# Reshaping a minibinder against a FliG C-terminal domain-containing protein

A lone tyrosine is the only aromatic residue in this binding site, set among aliphatic side chains and several lysines. The target is a flagellar motor switch protein FliG C-terminal domain-containing protein from a Rhodospirillaceae bacterium, possibly just one domain of it. All structures and binding effects here are computed, so experiments might show something different.

Target sequence: MKINVKKTQPQLYSVTLGNTVHTLGINDLKTLVLESVKVLAPGALPAPSIDIIINTLATRLHASKEADLQEFILHAPESELLLMLKSTETNTDLHKKMFENMSTRKHTILSEDLQYKFQNGIDGEMLNSAISKLSELADKYSL

Starting binder, 81 residues: SDIEEEAFFEEYEENKDKADKIARRAMRKAGLIDDEEEEEDDDDEDVSEEELPIYLAFGALYYLENDDPEAAGKALAALFQ

Predicted complex (target, then binder):
Amino acid sequence: MKINVKKTQPQLYSVTLGNTVHTLGINDLKTLVLESVKVLAPGALPAPSIDIIINTLATRLHASKEADLQEFILHAPESELLLMLKSTETNTDLHKKMFENMSTRKHTILSEDLQYKFQNGIDGEMLNSAISKLSELADKYSL
Amino acid sequence: SDIEEEAFFEEYEENKDKADKIARRAMRKAGLIDDEEEEEDDDDEDVSEEELPIYLAFGALYYLENDDPEAAGKALAALFQ
């Protein structure tokens, strides 16, 4: 099968597939490339970075109803929650919502630990494990 | 999904500098290009046969970004073989 790509206008392409010709935009071509790899070599697709996973979890938690968030926080192990809070420390809107939805005791403990416990950085394996488990917990509570 | 899409294009941005060489080598072996460039043995990337399709995909994206749609078409042809 013959495959040709020709630019016909800025960001517009004529794609020949054997005897058929298709007009595709640049974003359609990018989607075609991605979808082709998903079929032809799914094992070569990259795993999402931890940052992508963390930001997805942060968005889910920030968008959640307060009752659901309170249940999530109640059941999240403190060590895992601490790692998530440290990894999202620049997301002040998330932090405000999280701290408003926990007990005064937990608020105090986590606030102190955030200031004190990470002078040597975050252990990457511990962070990966915590984010994975918290993402599963979020799924359980339909967040 | 949006997560899969973000991961794919993030990986492209990190690897596009080498994708041109890898994709051209694969296209040449497939008989889709016959440029007169000398063979490139030095600095060979350790690219497995399982990884080659994603580098052909990255090559296609690179050629589109650099306004070479003919090369992008050849990279796609190699990818579908």

Each mutant is made from the best design so far and compared with it. Swaps always refer to the binder.

## P69A

Does P69A reduce predicted binding to the target?

Prediction: Yes, it reduces it. Binder P69, in helix 3, rests against target strand residues V5, K6 and Y13. Alanine keeps these contacts and adds target K7, but binder A77 loses target I3. Proline's rigidity may help position this helix.

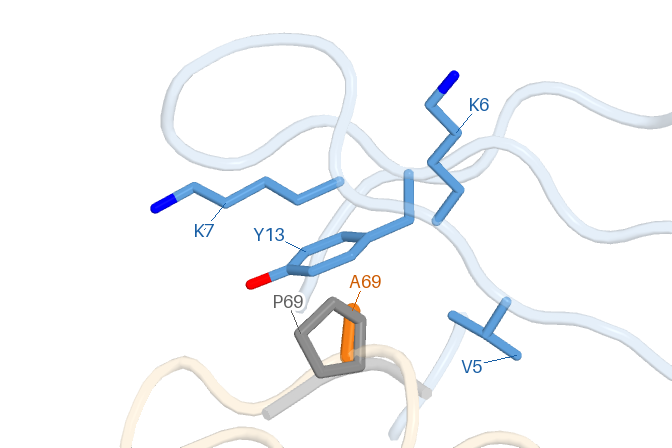
P69A beside target V5, K6, K7 and Y13, with the old side chain gray, the new one orange and target residues blue. These views use one predicted model apiece and draw its polar contacts as dashes; some don't hold up in repeat predictions, and the text doesn't count them.

## E50D and F80V

Do E50D and F80V reduce the binder's modelled affinity?

Prediction: Yes, they reduce it sharply. Binder loop residue E50 only grazes target A41 and A44, while F80, in helix 3, lies against target I3, S36 and L40. The mutant has no reliable placement on the target. Losing the ring is a plausible cause, though this pair cannot separate the swaps.

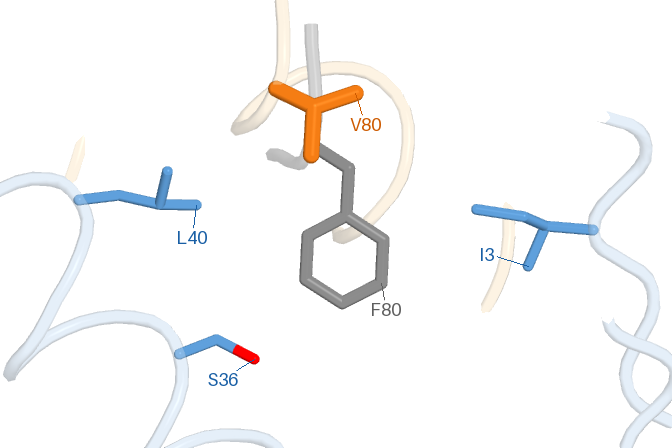
F80V with target I3, S36 and L40.

## A7I and L61G

Claim: the A7I and L61G mutant is a better predicted binder than the best design so far. Agree or disagree?

Prediction: Disagree; it binds far worse. Binder A7, in helix 1, meets target P48, and L61, in helix 2, covers target K30 and V33. How the mutant docks is uncertain. Isoleucine may crowd its neighbors, while glycine removes a hydrophobic side chain and tends to loosen helices.

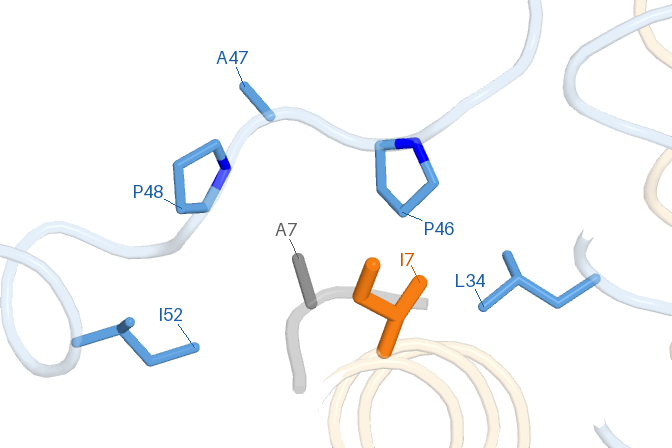
A7I laid onto the earlier design's pose, with target L34, P46, A47, P48 and I52.

## F80V

Should I expect F80V alone to boost binding?

Prediction: No, expect a steep decline. No dependable complex emerges, so this swap is enough to do the damage without E50D. Valine is probably too short to span target I3, S36 and L40 as phenylalanine does.

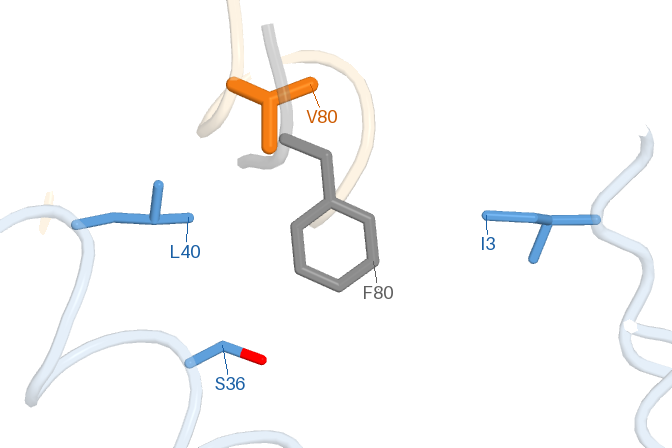
F80V beside target I3, S36 and L40.

## L64K and L76Y

Assess whether L64K with L76Y damages predicted binding.

Prediction: It does; binding suffers badly. Binder L64, in helix 2, nestles among target Y13, I26 and L29, while L76, in helix 3, brushes target I3, V5 and V33. The mutant's position is unresolved. Lysine brings charge to a hydrophobic patch and tyrosine adds bulk, so either could be responsible.

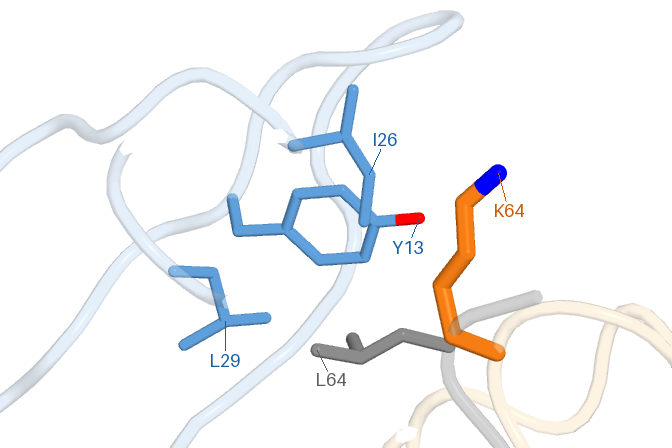
L64K with target Y13, I26 and L29.

## F80L

Does F80L reduce predicted binding?

Prediction: Yes, it reduces it, though less severely than F80V. Leucine still reaches target I3 but gives up S36 and L40. Hydrophobicity alone seems insufficient here: the broad ring apparently bridges the target's strand and helix.

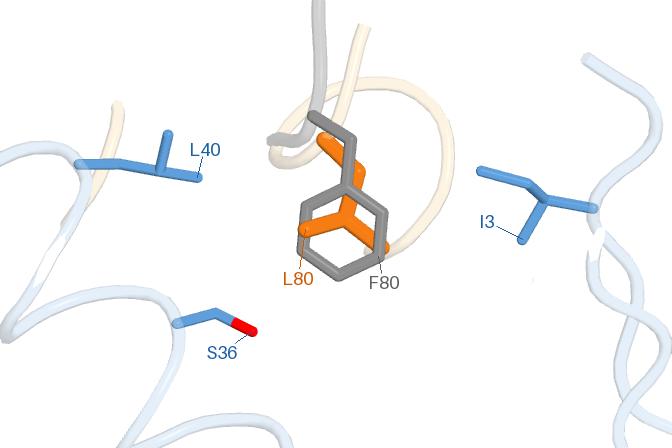
F80L with target I3, S36 and L40.

## A7I and L76A

Do A7I and L76A reduce the binder's computed affinity?

Prediction: Yes, they reduce it greatly. The mutant has no trustworthy bound arrangement. Isoleucine may overfill the space by target P48, and alanine may leave a cavity near target I3, V5 and V33. Both mutants carrying A7I fare badly, but each also changes a leucine, so its own effect is unknown.

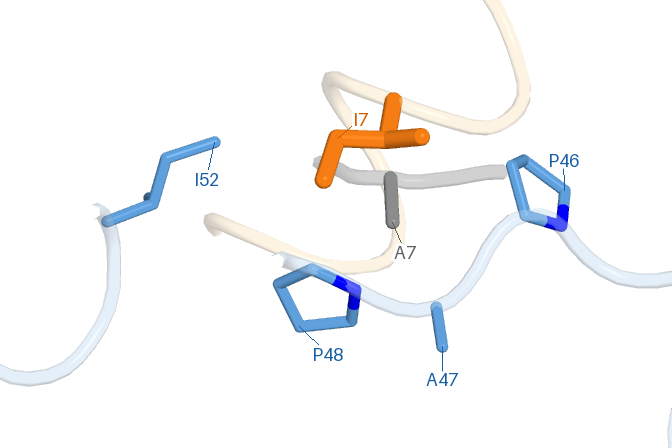
A7I with target P46, A47, P48 and I52.

## I54V and P69N

Claim: the I54V and P69N mutant is a better predicted binder than the best design so far. Agree or disagree?

Prediction: Disagree; it binds much worse. Binder I54, in helix 2, contacts target A44, and P69 contacts target V5, K6 and Y13. The mutant cannot be placed with confidence. Valine shortens one side chain, while asparagine replaces a rigid nonpolar ring with a polar group. The result fits a preference for proline without isolating it.

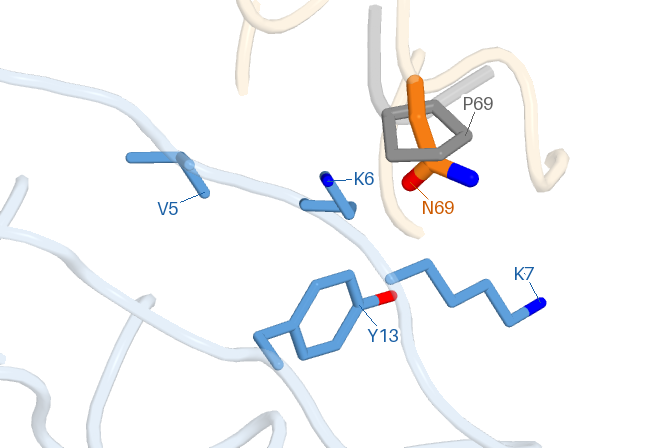
P69N with target V5, K6, K7 and Y13.

## I3L and P69A

Should I expect I3L with P69A to boost binding?

Prediction: No, expect a decline. In helix 1, binder L3 keeps isoleucine's contacts with target P48 and T56 and adds I52 and I53. Binder A69 retains target V5, K6 and Y13, while binder A7 gains target P46 and binder D67 settles against target K7. These added contacts do not explain the decline, which resembles that of P69A alone.

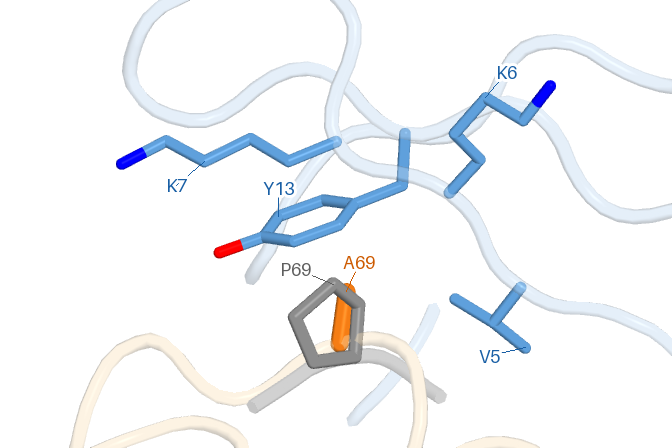
P69A beside target V5, K6, K7 and Y13.

## F8M

Assess whether F8M damages predicted binding.

Prediction: It does; binding suffers severely. Binder F8, in helix 1, sits against target V33, L34 and L45. With methionine, no convincing docked structure appears. A slender, flexible chain probably cannot fill this hydrophobic patch as a flat, rigid ring does.

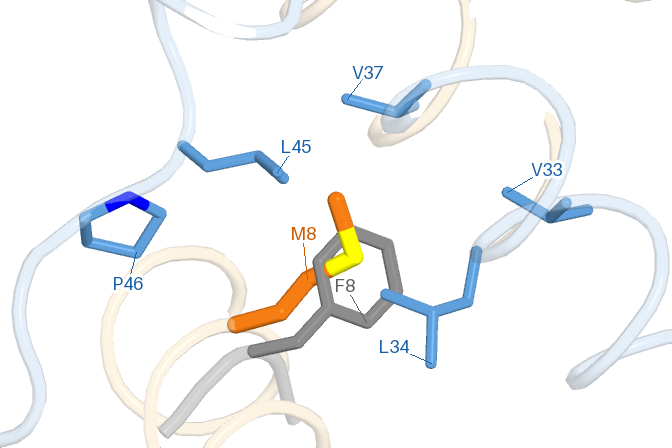
F8M with target V33, L34, V37, L45 and P46.

## I3A and E11F

Do I3A and E11F reduce predicted binding?

Prediction: No, they increase it. Both lie in helix 1. Binder A3 still meets target P48 and T56, and F11 meets target P46 as glutamate did, although binder E4 loses its salt bridge to target K38. Aromatic rings stack well on proline, which may explain the gain, but neither swap is tested alone. Both carry forward into the new best design so far.

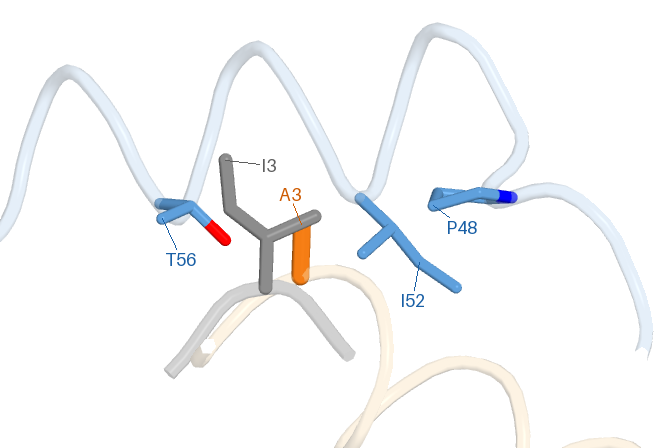
I3A with target P48, I52 and T56.

## A77E

Does A77E reduce the binder's modelled affinity?

Prediction: No, it raises it. Binder A77, in helix 3, contacts target I3. Glutamate keeps that contact, reaches target K2 and hydrogen-bonds to the backbone of target I3. The longer, polar side chain probably helps secure this strand, and a negative charge suits the nearby lysine. A77E joins I3A and E11F in the best design so far.

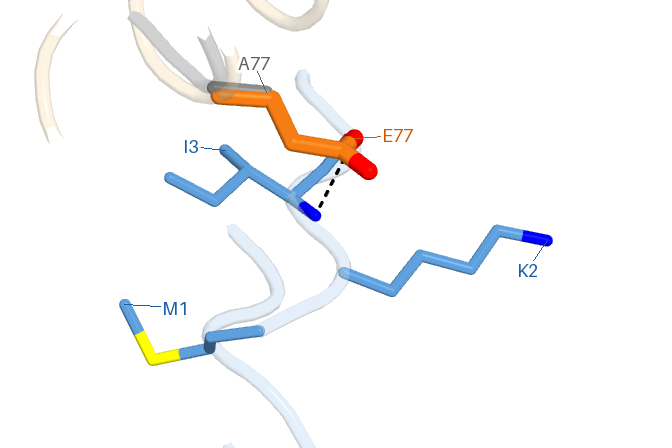
A77E with target M1, K2 and I3.

## E65D

Claim: the E65D mutant is a better predicted binder than the best design so far. Agree or disagree?

Prediction: Disagree; it's about equal. Binder E65, in helix 2, has no lasting target contact. Aspartate forms a salt bridge with target K30, but binder F8 loses target V33. The changes may cancel, or the salt bridge may be worth little in water. The swap is not kept.

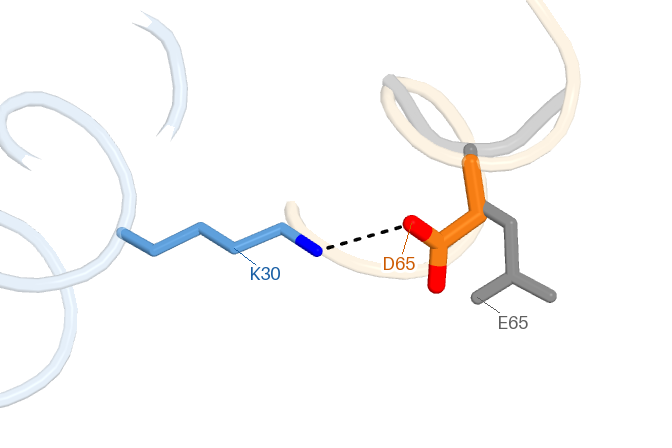
E65D with target K30.

## E4A and L64Y

Should I expect E4A with L64Y to boost binding?

Prediction: No, expect a decline. Binder position 4, in helix 1, only skims target P48 with either side chain. Binder Y64 keeps target Y13, I26 and L29, adds G25 and hydrogen-bonds to the backbone of target L24. However, binder E77 loses its hydrogen bond to target I3. The larger ring may shift the binder, though E4A could also contribute.

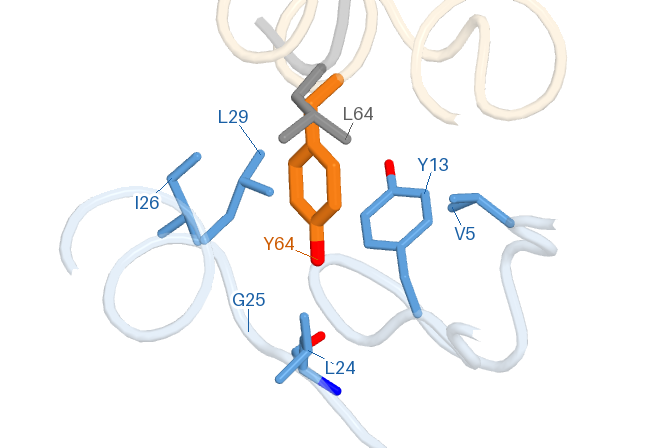
L64Y with target V5, Y13, L24, G25, I26 and L29.

## I54L and Y63N

Assess whether I54L with Y63N damages predicted binding.

Prediction: It doesn't; binding is about stable. In the best design so far, binder I54 reaches target V37 and A44, whereas leucine keeps only A44. Binder position 63, also in helix 2, makes no persistent target contact before or after. Both positions seem to allow some change, but neither swap is kept.

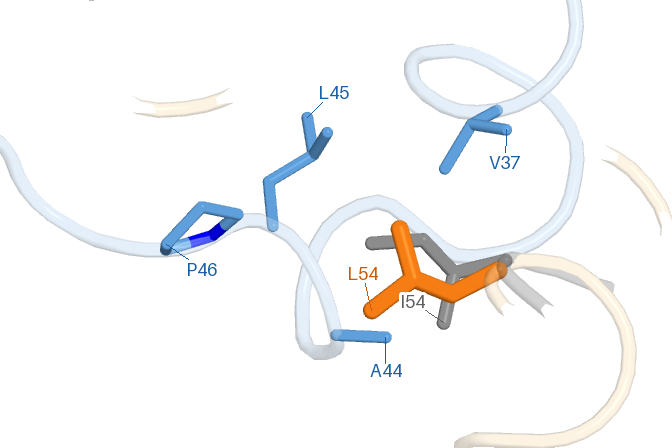
I54L with target V37, A44, L45 and P46.

## F8E and L79V

Do F8E and L79V reduce predicted binding?

Prediction: Yes, they reduce it drastically. Binder F8 now lies against target V33, L34, V37 and L45, and L79, in helix 3, meets target L40. The mutant's docking is unresolved. Charge in the hydrophobic patch is a likely cause, given that even methionine is a poor substitute, but the shorter valine may add to the loss.

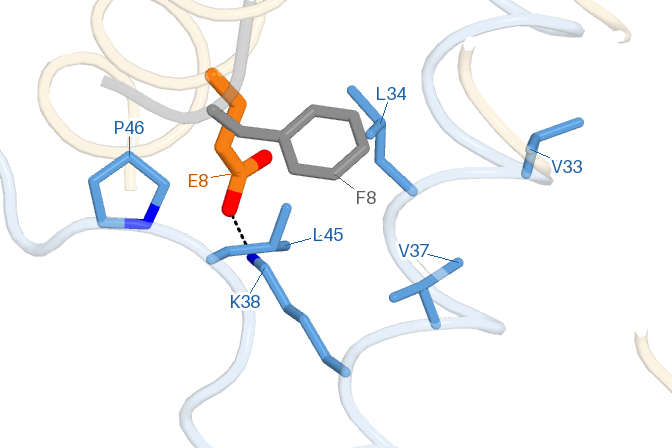
F8E with target V33, L34, V37, K38, L45 and P46.

## The final design

The best design overall carries I3A, E11F and A77E. It is predicted to bind far better than the starting design, with a confidently modelled interface.

Final sequence: SDAEEEAFFEFYEENKDKADKIARRAMRKAGLIDDEEEEEDDDDEDVSEEELPIYLAFGALYYLENDDPEAAGKALEALFQ

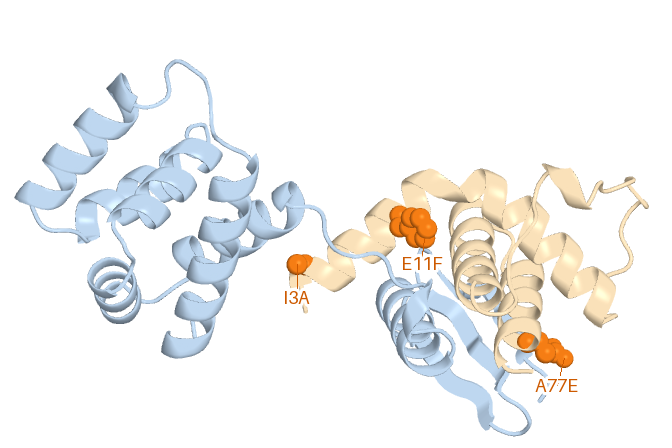
The whole final complex, with the target pale blue, the binder pale orange and side chains that differ from the start as orange spheres.

## What this target wants from a binder

The predictions favor a largely hydrophobic interface anchored by phenylalanines: binder F8 against target V33, L34, V37 and L45, and binder F80 against target I3, S36 and L40. They also favor proline at binder position 69, beside target Y13, and glutamate at 77, where it can hydrogen-bond to the backbone of target I3.

Binder A3 near target P48 and F11 on target P46 are favored as a pair. Keeping a small side chain at binder position 7 and leucines at 61, 64, 76 and 79 looks prudent, although that evidence comes only from paired swaps.

The predictions argue against shrinking either anchor ring, replacing binder P69 or putting charge into the hydrophobic patches. An added salt bridge or hydrogen bond does not guarantee a predicted gain, especially when an existing contact is lost with it.